# Substitutions in a minibinder against a bacterial metallopeptidase domain-containing protein

Target sequence: MAPPVDPPAFVNIGGKRIPVVVVDAMPGRLAEYDPEKRKIKILRELLQDKQVFRDTLVHEVIHCALDLAGISFNTSGVLSEKIEEQVVTAVETLAAPAIIRVWRI

Starting minibinder: QLSPEELAAAKEEYERRFLRAVEEIRAQGGSLSEIYRAYRSLRREIRRMADPEAAEALLSHLTDTFLAVVRALQ

The predicted pose of the binder on its target:
């Protein structure tokens, strides 16, 4: 039995400290980025598995980055909701592992 | 665009496909990570749908099903 993930209290995104808040309930979602309060919420159940937690947190970090850049669906409507989710998923699944590896050089 | 009846049937179909995948993964001694990847595969399929309101409803149902499985494995 692996110990639960100890989540960071904040992540630094674009020079801003973005709180990471663990919640006990979130209808229909595992996590979300709240652009009005600039915080990331993640369900407590996700702390059971480091890979699930990491992938989910990365997904929300990318949403936050798009919000801070002023192009998020919820911020300016430059991206549609569907296109934004496709972009976030692509960056998370295709690019983030490579970025992490490159950054460690 | 899906009728209410078509939406309900689609919810049941995605739920059945997901639970079948969970059963197969558990039978092979698979981990929560493998169950999560099965969930994500179906989530990706749903997100490609043209009807955004139907996709959101299906995603919400699939996500609740995933969480129910996670809680049952506790």
């Amino acid at each position: 039995m692996a110990p639960p993930v100890d989540p960071p209290a904040f992540v630094n995104i674009g020079g801003k400290r973005i709180p990471v808040v663990v919640v006990d309930a979130m209808p229909g979602r595992l996590a979300e980025y709240d652009p009005e309060k600039r915080k990331i919420k993640i369900l407590r159940e996700l702390l059971q598995d480091k890979q699930v937690f990491r992938d989910t947190l990365v997904h929300e970090v990318i949403h936050c980055a798009l919000d801070l850049a002023g192009i998020s669906f919820n911020t300016s409507g430059v991206l549609s909701e569907k296109i934004e989710e496709q972009v976030v998923t692509a960056v998370e699944t295709l690019a983030a592992p490579a970025i992490i590896r490159v950054w460690r050089i | 665009q899906l009728s209410p009846e078509e939406l309900a049937a689609a919810k049941e179909e995605y739920e059945r496909r997901f639970l079948r995948a969970v059963e197969e993964i558990r039978a092979q001694g698979g981990s929560l990570s493998e169950i999560y990847r099965a969930y994500r595969s179906l989530r990706r399929e749903i997100r490609r749908m043209a009807d955004p309101e139907a996709a959101e409803a299906l995603l919400s149902h699939l996500t609740d099903t995933f969480l129910a499985v996670v809680r049952a494995l506790q």

Every structure and every judgement about binding here came from a prediction, and none from a measurement.

## E to H at position 56

The binder's E56, in helix 3, formed a salt bridge with target R29. Histidine there was predicted to be harmless. H56 made no steady target contact, suggesting that the bridge had contributed little. The starting sequence remained the working design.

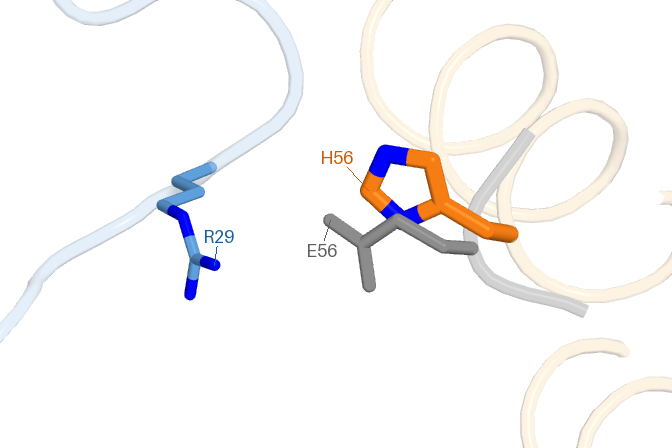
E to H at position 56 beside target R29, with the old side chain gray, the new one orange and the target blue. Throughout, dashed lines are the polar contacts of just the one model drawn; the text goes by what most predictions agree on, which may be fewer bonds.

## D to N at position 64

D64, also in the binder's helix 3, only grazed target G28. The asparagine variant scored level with the working design and was set aside. N64 grazed the same glycine, so charge seemed unimportant at this spot.

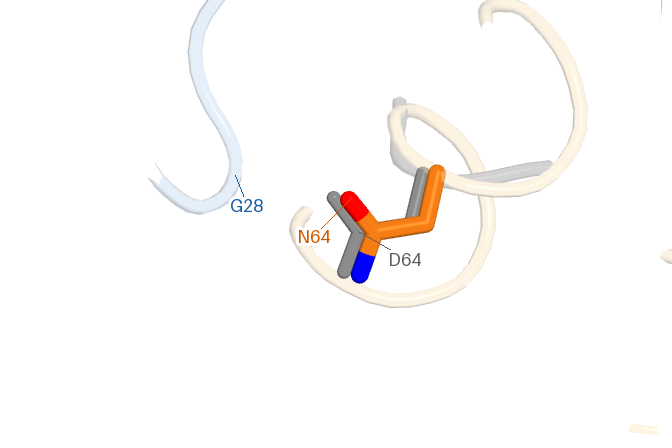
D to N at position 64, near target G28.

## R to K at position 47 and R to I at position 71

Binder R47 in helix 2 and R71 in helix 3 lay against target E85 and E45 respectively, each in a salt bridge. The double substitution was predicted to impair binding and was dropped. The model could not place the variant reliably, so no contacts explained the loss, and neither substitution could be blamed alone.

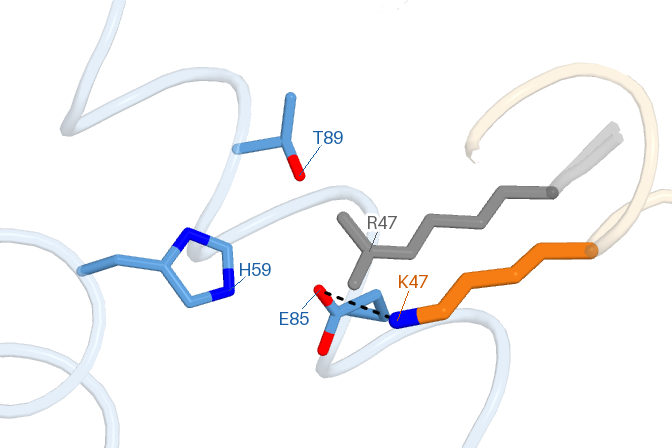
R to K at position 47, with target H59, E85 and T89.

## R to L at position 47 and R to E at position 71

The same arginines, paired with target E85 and E45, became leucine and glutamate. This variant scored about the same as the working design and was not kept. It docked differently, with L47 against target A90, T93 and L94, and E71 against target G28. The new, largely nonpolar contacts may have offset the lost salt bridges.

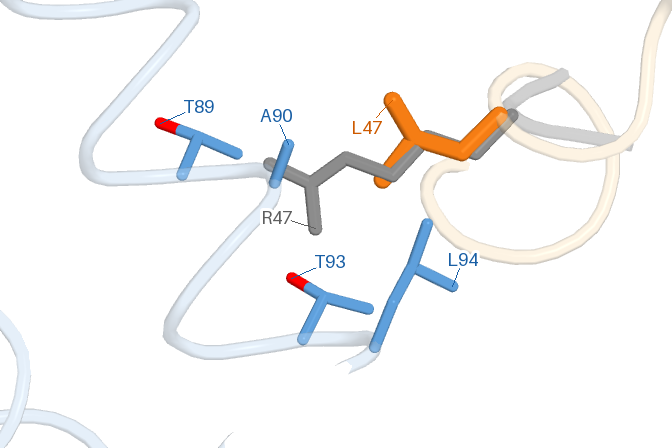
R to L at position 47, with the old binder laid onto the new pose, beside target T89, A90, T93 and L94.

## Y to L at position 39 and R to M at position 71

Binder Y39, in helix 2, rested on target L30, while R71 paired with target E45. Replacing both brought a predicted loss, and the working design stood. With no dependable placement for the variant, the cause remained unclear.

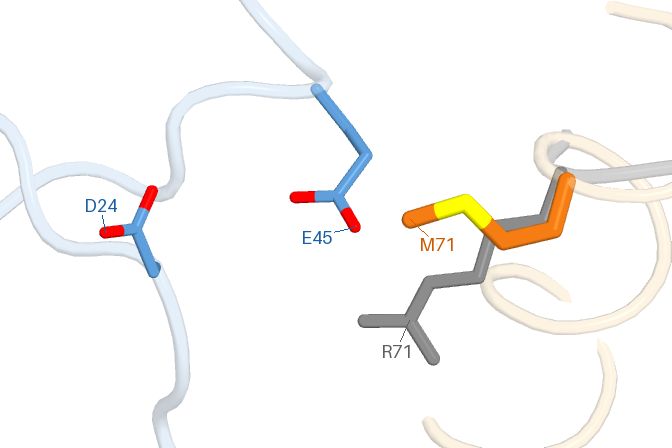
R to M at position 71, with the variant laid onto the earlier pose, near target D24 and E45.

## S to T at position 3

S3 sat in a loop near the binder's N terminus, without steady target contact. Threonine was predicted to be neutral and was not retained. T3 did not engage the target either. Elsewhere, binder S33 and Y36 picked up contacts with target Q51 and L30 respectively, to no evident benefit.

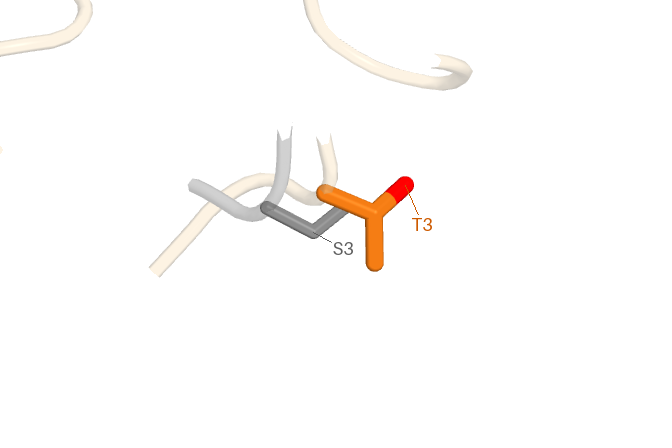
S to T at position 3, with no target residue close enough to draw.

## Y to L at position 36

The binder's Y36, in helix 2, leaned on target V52. Leucine produced a large predicted gain, and this variant became the working design.

L36 lay against target D55, and the whole binder shifted. Its L32 reached target V52, S33 hydrogen-bonded to target D55, and R40 met target H59. In exchange, binder R47 lost its salt bridge and packing with target E85, and T63 left target L30. The bulky tyrosine may have kept helix 2 from settling into a better position.

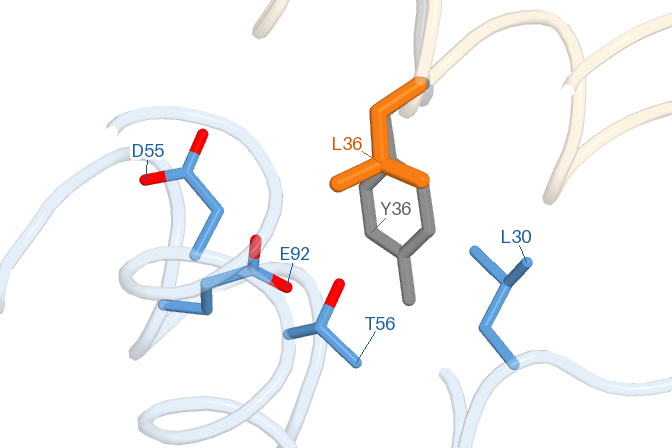
Y to L at position 36, with the old binder laid onto the new pose, among target L30, D55, T56 and E92.

## R to K at position 40

Binder R40, in helix 2, touched target H59 and formed a salt bridge with target E92. The lysine variant scored far below the working design and was discarded. K40 kept the bridge but lost the histidine contact, and binder Q74 lost a hydrogen bond to the backbone of target Q48. Charge alone apparently was not enough: arginine's flat guanidinium group offers a packing surface that lysine lacks.

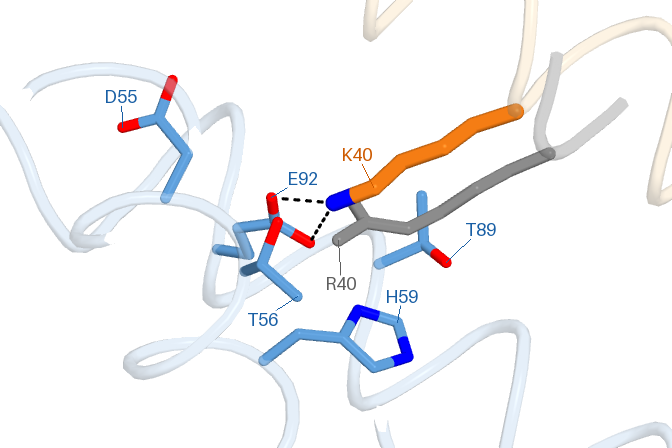
R to K at position 40, with target D55, T56, H59, T89 and E92.

## V to F at position 70

V70, late in the binder's helix 3, contacted only target D49. By the model, phenylalanine made the design far more likely to bind, and it was carried forward alongside L36.

F70 spread across target E45, L46, Q48, D49 and V52. The ring probably filled space that valine could not, covering both hydrophobic side chains and the carbon portions of polar ones. That seemed to outweigh the contacts that binder F66, L67 and Q74 gave up.

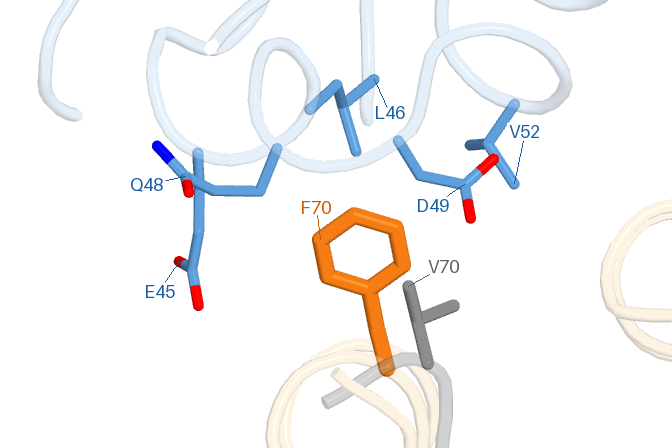
V to F at position 70, with target E45, L46, Q48, D49 and V52.

## R to E at position 47

By now, binder R47 formed a salt bridge with target E81. Reversing its charge left the prediction essentially unchanged, and arginine stayed. E47 had no lasting target contact. The bridge appeared dispensable, as ion pairs exposed to water often are.

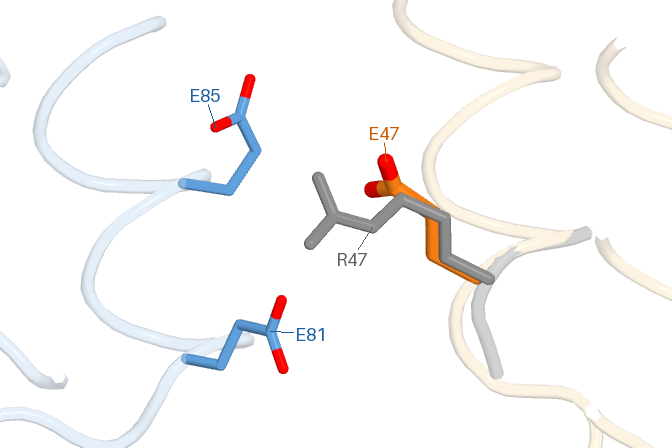
R to E at position 47, near target E81 and E85.

## R to Y at position 37 and L to Y at position 67

Binder R37 in helix 2 touched target T93, and L67 in helix 3 nestled against target L30 and L43. The two tyrosines were predicted to be very harmful and were rejected. No trustworthy pose emerged. Tyrosine at 67 might have crowded the target's leucines, but its effect could not be separated from that at 37.

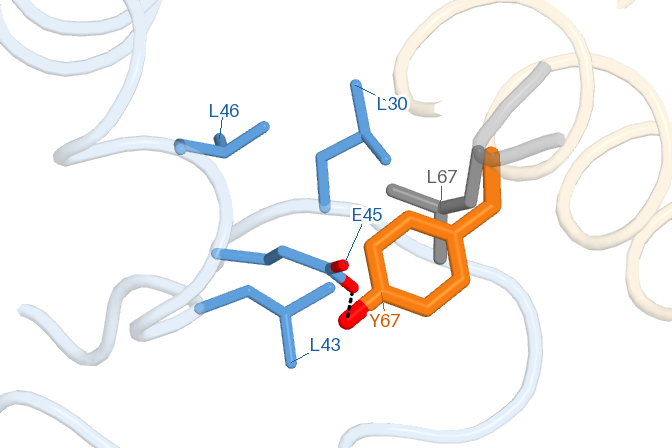
L to Y at position 67, with target L30, L43, E45 and L46.

## L to I at position 59 and R to F at position 71

In the binder's helix 3, L59 skimmed target G28 and R71 held its salt bridge with target E45. A large predicted loss followed these substitutions, and neither was kept.

I59 pressed on the glycine, and F71 still touched the glutamate but could not pair with its charge. Binder T63 and Q74 also lost contact with target R29 and Q48 respectively. The missing bridge was a plausible cause in this pose, although no variant changed position 71 alone.

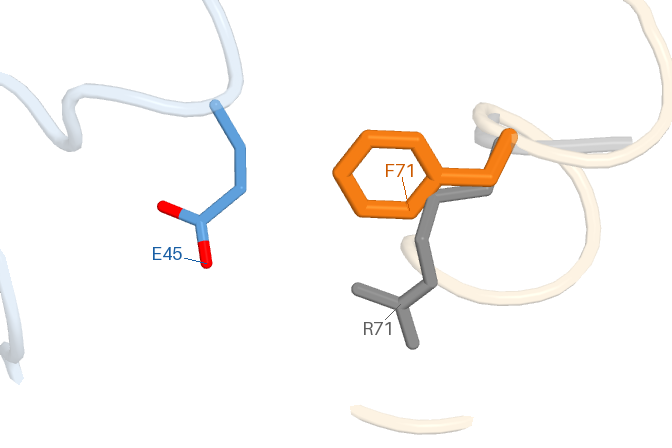
R to F at position 71, beside target E45.

## R to K at position 43

Binder R43, in helix 2, hydrogen-bonded to the backbone of target G28 and lay against target R29 despite their like charges. Lysine was predicted to impair binding, so arginine remained. K43 scarcely reached either residue, and binder R40 lost a hydrogen bond to target H59. Arginine's greater length probably mattered for reaching the backbone.

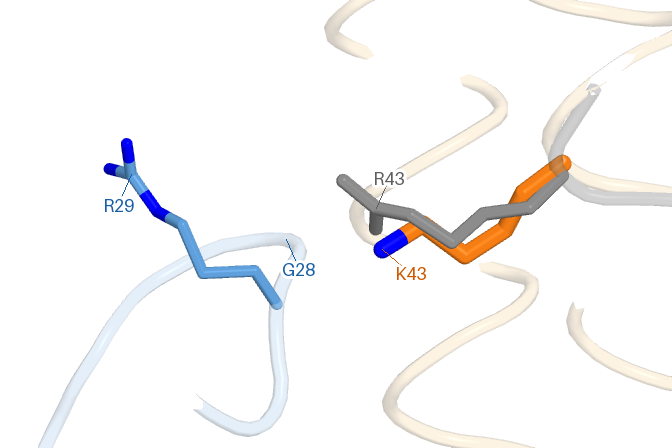
R to K at position 43, with target G28 and R29.

## F to E at position 66

F66, in the binder's helix 3, sat against target L30. With glutamate there, the variant scored far below the working design and was abandoned. E66 still touched that leucine, probably at the cost of holding a charge against a hydrophobic surface. Elsewhere, binder L32 lost target V52 and R47 approached the like-charged target R29. A new salt bridge from binder R37 to target D55 did not compensate.

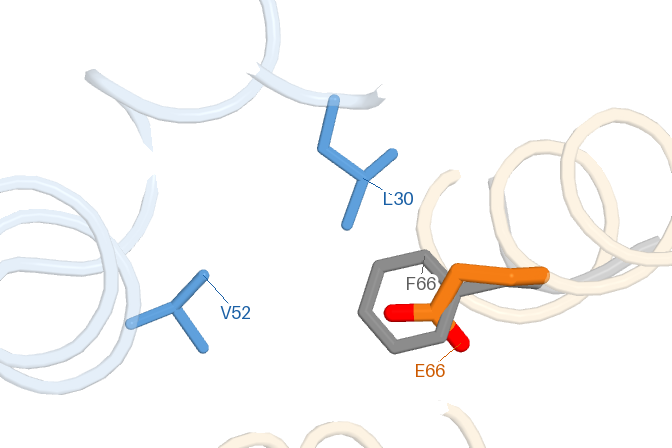
F to E at position 66, with target L30 and V52.

## E to Q at position 56 and S to I at position 60

In the binder's helix 3, E56 no longer had a steady partner, and S60 only brushed target G28. Together the substitutions were predicted to be helpful, and both entered the working design.

I60 rested on target P27, which Q56 touched only lightly. Isoleucine against the nonpolar proline ring offered a likely explanation, but neither substitution was tried alone.

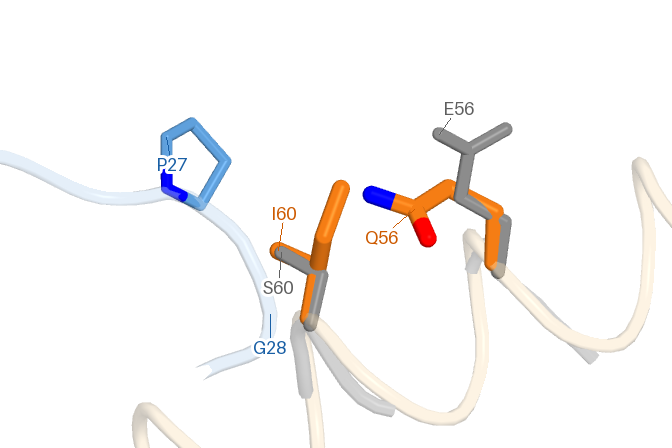
S to I at position 60 and E to Q at position 56, near target P27 and G28.

## L to Y at position 32

Binder L32, early in helix 2, contacted target D49 and V52. The model rated the tyrosine variant less likely to bind, and leucine was retained. Y32 touched the same two residues, while binder R40 lost a hydrogen bond to the backbone of target D55. The larger side chain may have nudged the helix out of place.

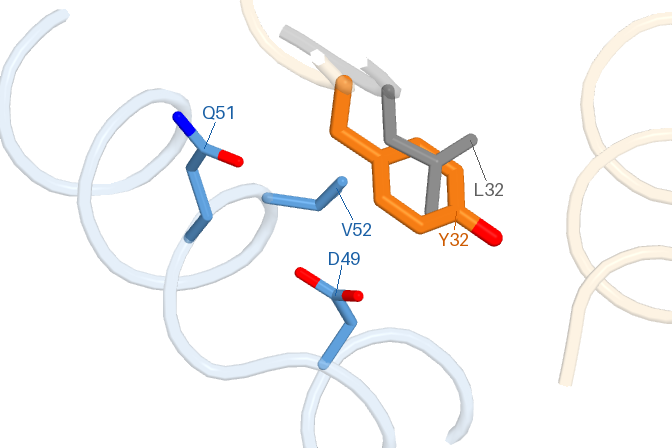
L to Y at position 32, with target D49, Q51 and V52.

## The final design and what the target wanted

The best design overall: QLSPEELAAAKEEYERRFLRAVEEIRAQGGSLSEILRAYRSLRREIRRMADPEAAQALLIHLTDTFLAVFRALQ

It carried Y to L at position 36, E to Q at position 56, S to I at position 60 and V to F at position 70. It scored far above the start, with a confidently predicted interface.

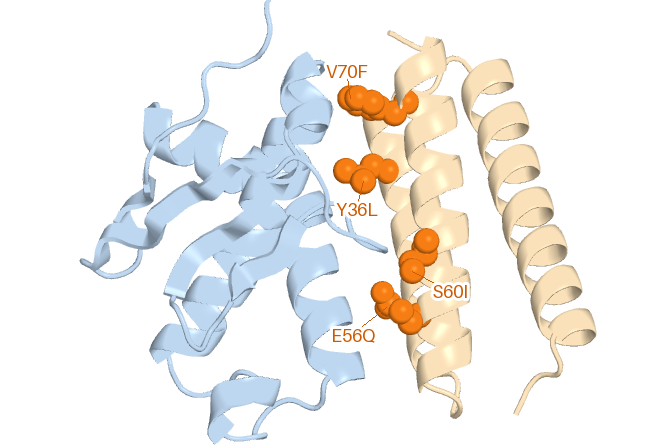
The final complex, with the target pale blue, the binder pale orange and the side chains that differ from the start as orange spheres.

The predictions favored a hydrophobic face on the binder's helix 3: F66 on target L30, L67 on target L30 and L43, and a large ring at 70 spanning target L46, V52 and their neighbors. I60, introduced with Q56, extended that face to target P27. On helix 2, they favored leucine over tyrosine at 32 and 36. They also favored arginine at 40, facing target H59 and E92, and at 43, reaching the backbone of target G28.

The changes to avoid, by the model, were lysine at 40 or 43, tyrosine at 32 or 36, glutamate at 66, and the pair of tyrosines at 37 and 67. Binder R71 seemed worth keeping opposite target E45, though that evidence came only from double substitutions, one of them harmless in a different pose. Positions 3, 47 and 64 tolerated the single substitutions tried but offered no predicted gain.